The binder covered a surface made of strands near the target's N-terminus, a loop leading into another strand, and the C-terminal helix. That target was an AbrB/MazE/SpoVT family DNA-binding domain-containing protein from a Nitrososphaerota archaeon, and the binder a two-helix, 67-residue minibinder.

Target sequence: MTNEVLLETTVLSRGERTTVPQRVKELLKLRSTPGKLTKLLWTQEGDEIVVTRGTPQSSFMKTLLSSDGTAAVPKHVREALKLKWTPDKAERILWIQKGNKIIVARYTEVESHILA

Starting binder: VSKEELKNILQAVSYLFDIMNIMRKALASGGGKLSKRRRRRIRRIYRRFDRIANRLGREFFRMAQQQ

Structure prediction before any mutation:
């Protein structure tokens, strides 16, 4: 049984962006390097969305980590997690460490996943 | 810890997020009427609630996995 550790929750903001938690940046070894772009790769592994450091060779399914620490949440991730930006409710994204992986989930799915 | 107790804790996290959502709406709708100092104060309170909600969420994960 693999332990799941909640690292942080973040909000899906206007522009379908979210803050990438500092602990996630540390675990993925994401560094600001002048003149070089840092990208996040968002992949679906079964029912999970896994986030890793992007490489130069894989351009789709990646988003740029901005200097302010935010990144766009790709459409395929938003569709898989049923995340929608609305002015009425801030959707929460959970950043979970599961073994050696960083996964993301929607808060409203926690009850059925954890308590089932 | 029982499933009922875990559900209550998760409900508490949900209430904290609801309160923070209300604060977001107030900042958005009152942007022209709120002073810079008042907006800064509300944002500070929001961040404190955010820290509490995250702390409680981490505790929930810990307790749920010790079952």
């Amino acid at each position: 049984m693999t332990n799941e550790v909640l690292l942080e929750t973040t909000v899906l903001s206007r522009g379908e962006r979210t803050t990438v938690p500092q602990r996630v940046k540390e675990l993925l070894k994401l560094r600001s390097t002048p003149g070089k772009l840092t990208k996040l790769l968002w992949t679906q592994e079964g029912d999970e969305i896994v986030v890793t450091r992007g490489t130069p060779q894989s351009s789709f399914m990646k988003t740029l980590l901005s200097s302010d620490g935010t990144a766009a949440v790709p459409k395929h991730v938003r569709e898989a997690l049923k995340l929608k930006w609305t002015p009425d409710k801030a959707e929460r994204i959970l950043w979970i460490q599961k073994g050696n992986k960083i996964i993301v989930a929607r808060y409203t799915e926690v009850e059925s996943h954890i308590l089932a | 810890v029982s499933k009922e107790e875990l559900k209550n804790i998760l409900q508490a996290v949900s209430y904290l997020f609801d309160i923070m959502n209300i604060m977001r709406k107030a900042l958005a709708s009152g942007g022209g009427k709120l002073s810079k100092r008042r907006r800064r104060r509300i944002r500070r309170i929001y961040r404190r609630f955010d820290r509490i909600a995250n702390r409680l969420g981490r505790e929930f994960f810990r307790m749920a996995q010790q079952q």

Every structure and outcome here came from computation, with no assay behind it. Each design was built on the best so far, the incumbent, and compared with it.

## Design 1

The model suggested that L10F+N21L+F61Y hindered recognition of the target. The binder lost hydrogen bonds from position 10 to target Tyr107 and from position 21 to the backbone of target Ala90. Its Tyr61, more polar than phenylalanine, stopped touching target Glu4 and Leu94. Any of these losses could have mattered.

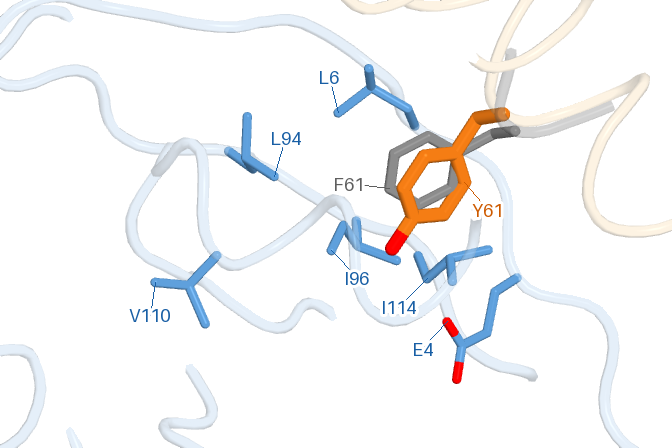
F61Y near target Leu6, Leu94 and Ile96, with the old side chain gray, the new one orange and target residues blue. Only one of the repeated predictions is pictured each time, with dashes for its possible hydrogen bonds; the text goes by what most predictions agree on, which may be fewer bonds.

## Design 2

K25R+Q65N was predicted to bind better than the starting sequence and became the incumbent. Binder Arg25 lay against target Asp88, as lysine had. In a shifted pose, the shorter Asn65 hydrogen-bonded to the target backbone at Leu6 instead of Glu4. Neither substitution could be credited alone.

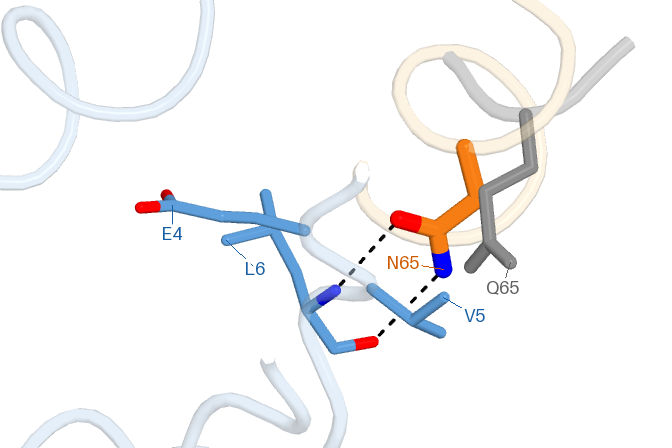
Q65N beside target Glu4, Val5 and Leu6, with the old binder laid onto the new pose.

## Design 3

With L10F alone, the target was expected to find the binder a looser partner. The ring kept target Val110 but traded Glu111 for Tyr107. Leucine's flexible, branched shape may have fitted this helix better than a flat ring.

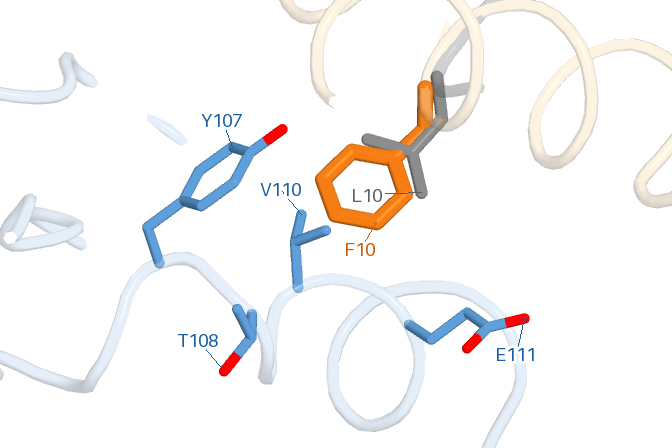
L10F beside target Tyr107, Val110 and Glu111.

## Design 4

The prediction for F17Y was affinity-enhancing, and it was carried forward. Tyrosine touched the same target residues, Arg92 and Tyr107, while binder Leu10 regained packing against the latter. A hydroxyl plausibly suited these partly polar neighbours, although no new hydrogen bond appeared.

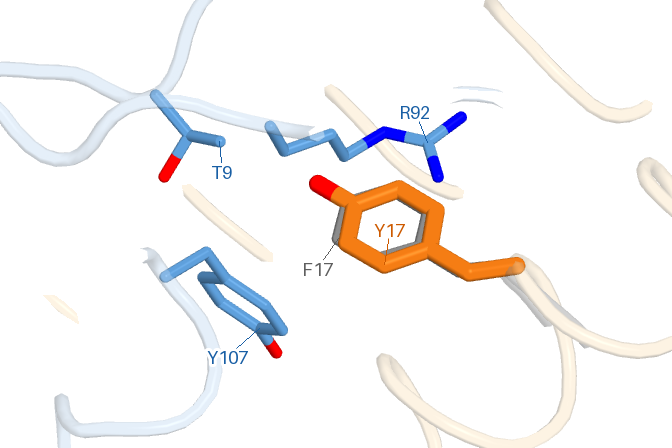
F17Y with target Thr9, Arg92 and Tyr107.

## Design 5

Modelling indicated that Y17F+R25Y severely hindered recognition. The binder took a different pose, with Phe17 against target Leu7 and Glu8 and Tyr25 lacking a stable partner. Phe17 had occupied the usual site in earlier designs, so the reversion alone seemed unlikely to explain the move.

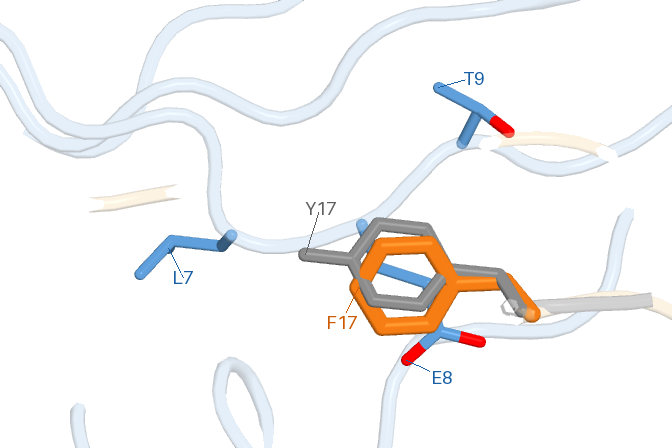
Y17F near target Leu7, Glu8 and Thr9, with the old binder superposed on the new pose.

## Design 6

N21D+S29K+A64R was computed to be a poorer binder than the incumbent. Binder Asp21 and Arg64 formed salt bridges with target Arg92 and Glu4, respectively, while Lys29 found no lasting contact. However, the pose shifted, the hydrogen bond to target Ala90 disappeared, and binder Leu10 lost packing, perhaps outweighing the new charge pairs.

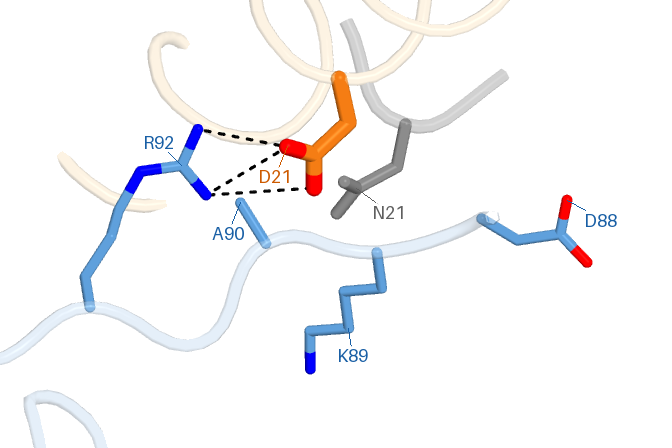
N21D among target Lys89, Ala90 and Arg92.

## Design 7

N21D+S29K, without the arginine, also made a looser predicted partner, so A64R was not needed for a decline. Binder Asp21 kept asparagine's contacts with target Lys89 and Ala90 but formed no salt bridge, and Lys29 again stayed unengaged. The contacts did not explain the loss.

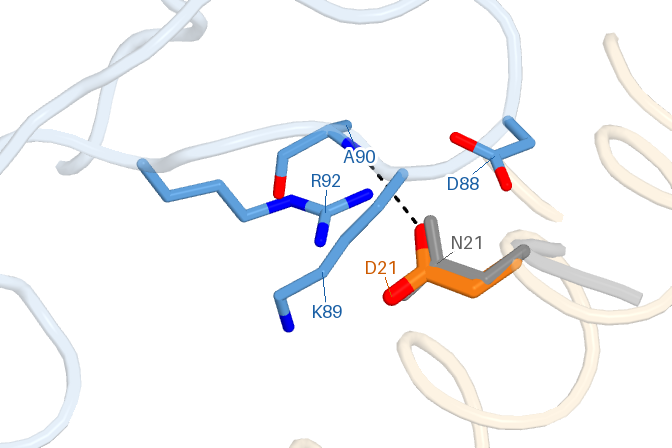
N21D beside target Asp88, Lys89, Ala90 and Arg92.

## Design 8

The computed verdict on K7R+N54Q was affinity-reducing. Binder Arg7 still touched target Leu115, and the longer Gln54 hydrogen-bonded to target Arg23, outside the original site. That bond came with a different pose, which may have fitted less well overall.

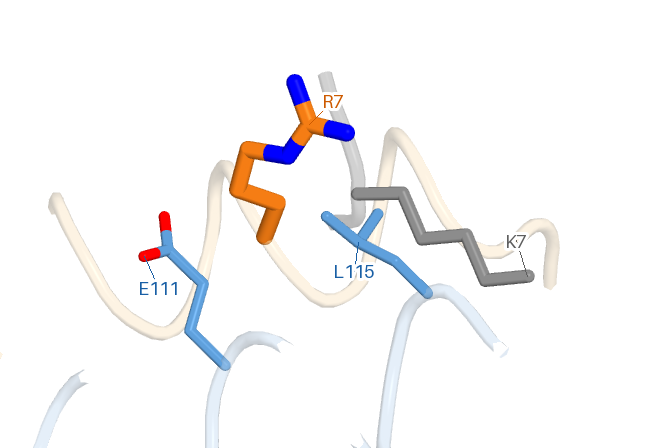
K7R near target Glu111 and Leu115.

## Design 9

The model suggested that N21D+R24W+G57L enhanced recognition, and all three entered the incumbent. As the pose shifted, binder Trp24 settled against target Val11, Lys89 and Ala90 and hydrogen-bonded to the Thr86 backbone. Binder Leu57 reached target Leu6, Leu94 and Tyr107, where glycine had offered no side chain. Binder Asp21 now held both the bond to target Ala90 and the salt bridge to Arg92.

Since N21D had appeared in two losing designs, added hydrophobic burial was a plausible explanation, though no substitution was isolated.

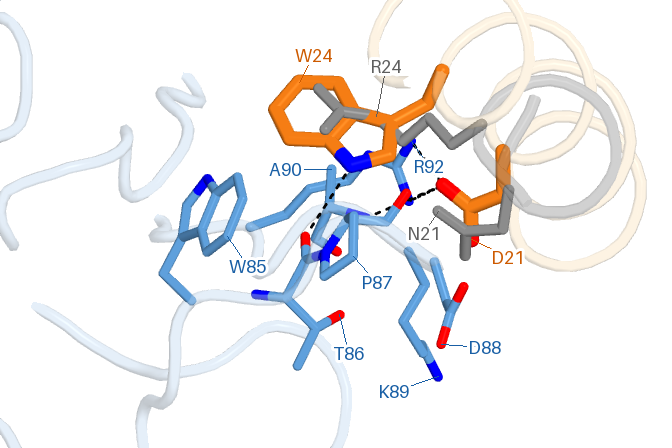
R24W+N21D along target Trp85 through Ala90, with Arg92.

## Design 10

M20Q was predicted to be on par with the incumbent and was not kept. Both side chains only grazed target Arg92, which probably left polarity here with little influence.

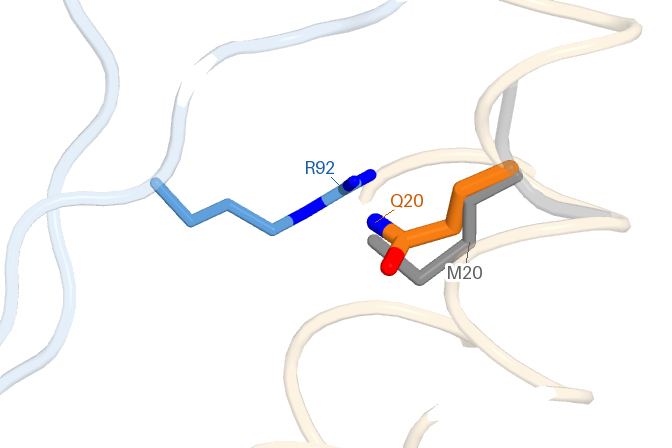
M20Q near target Arg92.

## Design 11

Engineering in L6R+L10R+N54D gave the target a looser partner in the model. Binder Arg6 lost target Leu115, and Asp54 lost the hydrogen bond to target Thr9. Binder Arg10 made new hydrogen bonds along the target's Tyr107 to Glu109 but left Val110 and Glu111. Those polar gains apparently could not repay the losses.

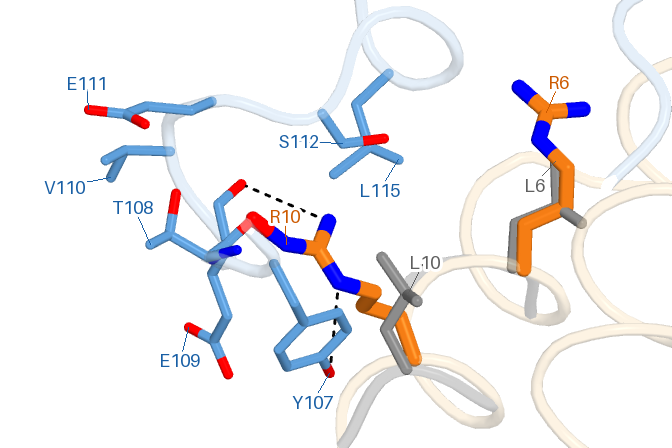
L10R+L6R beside target Tyr107, Glu109, Val110 and Leu115.

## Design 12

R58E+F61M was classed as affinity-reducing by the prediction. Reversing the charge at binder position 58 removed a salt bridge to target Glu8 and a hydrogen bond to the Leu7 backbone, and may have introduced repulsion. Binder Met61 covered less of the hydrophobic patch than the ring had, missing target Leu94 and Val110.

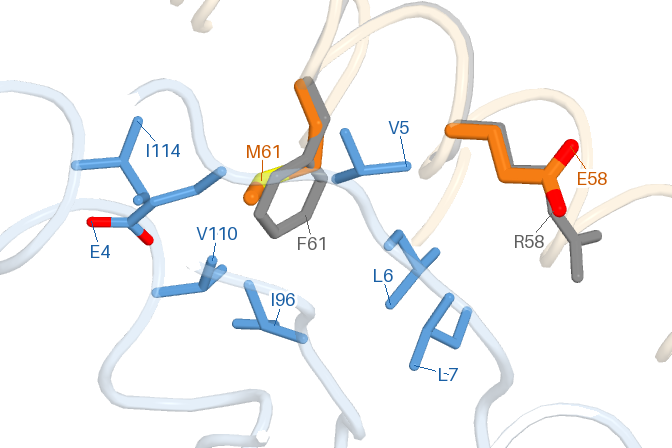
F61M+R58E with target Glu4, Leu6, Leu7, Ile96 and Val110.

## Design 13

According to the model, K7A+Y17D+D50E greatly hindered recognition. Binder Ala7 gave up a salt bridge to target Glu111, while position 50 remained without a stable contact. Binder Asp17 paired with target Lys89 and Arg92, but hydrogen bonds from binder Leu10 and Ser14 to target Tyr107 vanished. Charge pairing may have been a poor replacement for an aromatic ring.

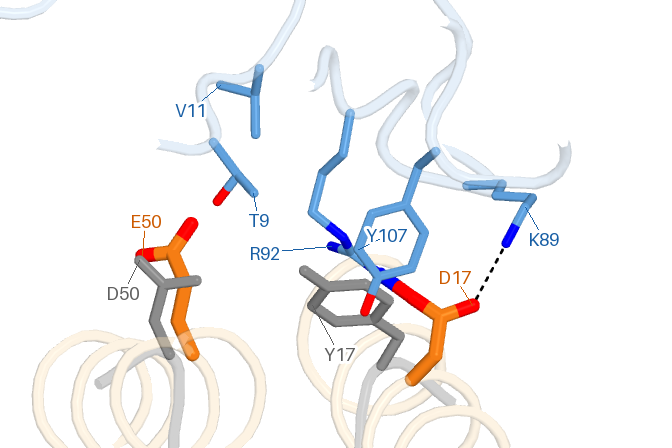
Y17D+D50E with target Lys89, Arg92 and Tyr107.

## Design 14

S14Q+R25A was expected to bind about as well as the incumbent, which stayed. Binder Gln14 preserved a hydrogen bond to target Tyr107, whereas Ala25 lost the one to target Asp88 and merely brushed the loop. Arginine therefore looked dispensable in this combination.

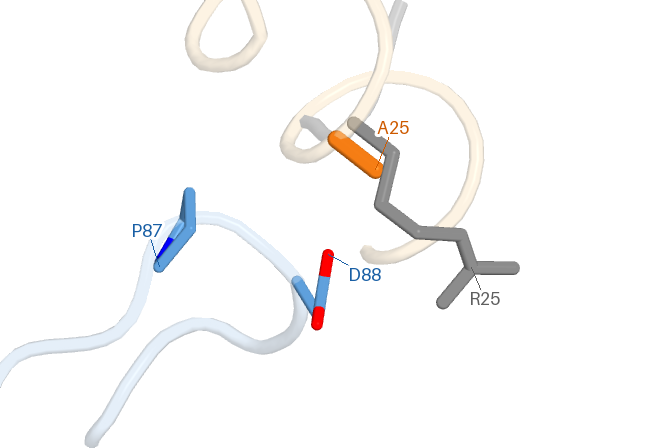
R25A beside target Pro87 and Asp88.

## Design 15

Reverting with N65Q left an essentially unchanged partner in the prediction, so Asn65 was retained. Either amide touched target Asn3 and bonded to the Glu4 backbone. Binder Trp24 lost several contacts without evident cost, a caution against reading too much into any one.

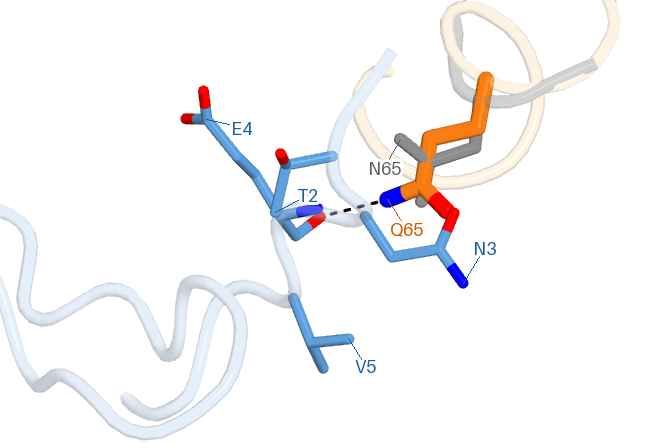
N65Q near target Asn3 and Glu4.

## Design 16

The modelled effect of Y46D+R58Y was strongly affinity-reducing. Binder Tyr58 kept the bond to the target's Leu7 backbone but could not form the Glu8 salt bridge. Binder Tyr46 had only skimmed target Ala90 and Arg92, yet binder Asp21 and Trp24 now lost their hydrogen bonds to that loop. Tyr46 may have supported this region indirectly.

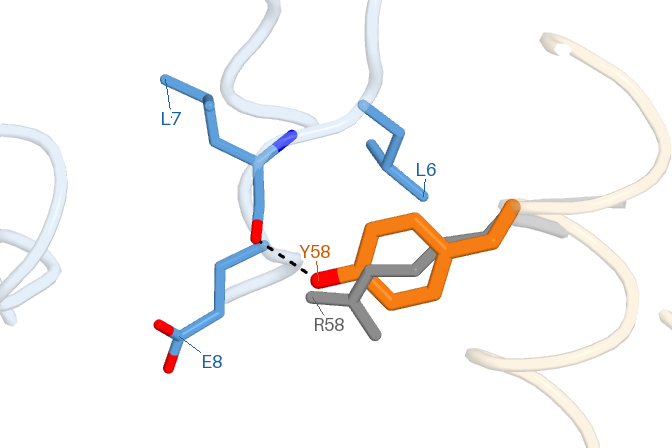
R58Y along target Leu6, Leu7 and Glu8.

## Design 17

The model suggested that R25N+N65Y did not appreciably affect recognition, and neither was adopted. Binder Asn25 hydrogen-bonded to target Pro87 and Asp88. Binder Tyr65 exchanged a backbone hydrogen bond for broader packing that included target Met1 and Ile114, possibly an even trade.

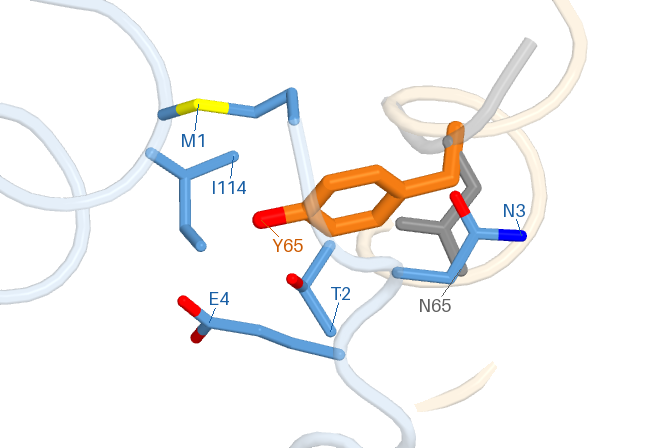
N65Y among target Met1, Asn3, Glu4 and Ile114.

## Design 18

A12Q+Q67L was predicted to be a better binder than the incumbent and replaced it. Binder position 12 had no persistent target contact before or after, and Leu67 only brushed target Met1 and Leu115. These contacts left the gain unexplained.

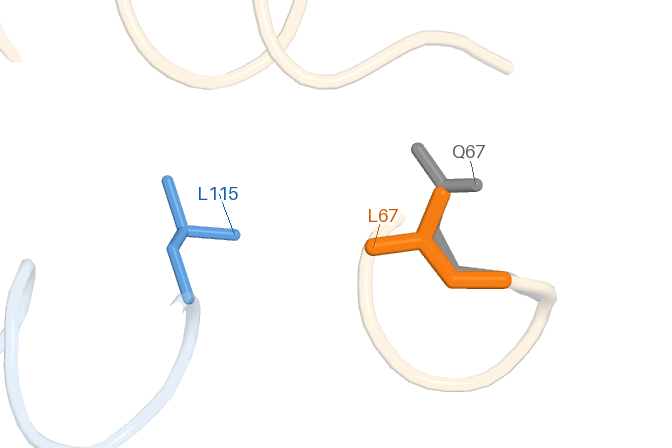
Q67L near target Leu115.

## What the predictions favored

Design 18 was the overall best, carrying A12Q+F17Y+N21D+R24W+K25R+G57L+Q65N+Q67L. It was predicted to bind far better than the start, with a confidently modelled interface.

Final binder: VSKEELKNILQQVSYLYDIMDIMWRALASGGGKLSKRRRRRIRRIYRRFDRIANRLLREFFRMANQL

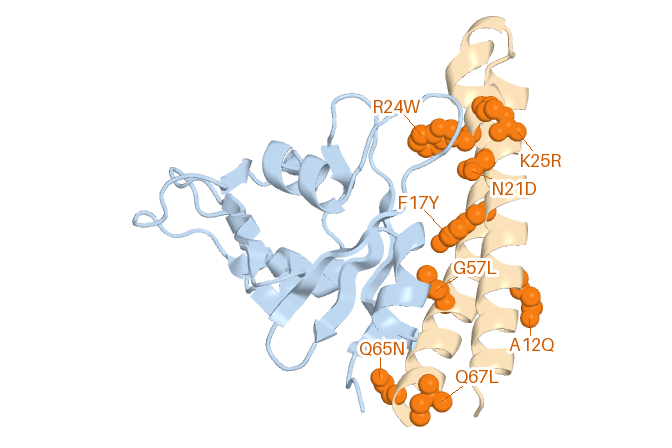
The final complex, with the target pale blue, the binder pale orange and side chains that differ from the start as orange spheres.

The predictions favored hydrophobic coverage: binder Leu57 and Phe61 over target Leu6 and Leu94, and binder Leu6, Leu10 and Phe60 along the target's C-terminal helix. They also favored aromatics toward the loop, with binder Tyr17 against target Arg92 and Tyr107, the only gain isolated to one substitution, and Trp24 on the loop itself.

Around that packing, the preferred design paired binder Asp21 with target Arg92, binder Arg58 with target Glu8, and binder Asn54 with target Thr9, although Asp21 won only alongside Trp24 and Leu57. Binder positions 14, 20, 25 and 65 tolerated some variation.

The predictions argued against phenylalanine at binder position 10, and against combinations that put charges in place of Leu6, Leu10, Tyr17 or Tyr46, or that removed Arg58 or Phe61. Extra salt bridges and hydrogen bonds often failed to help when established packing was lost.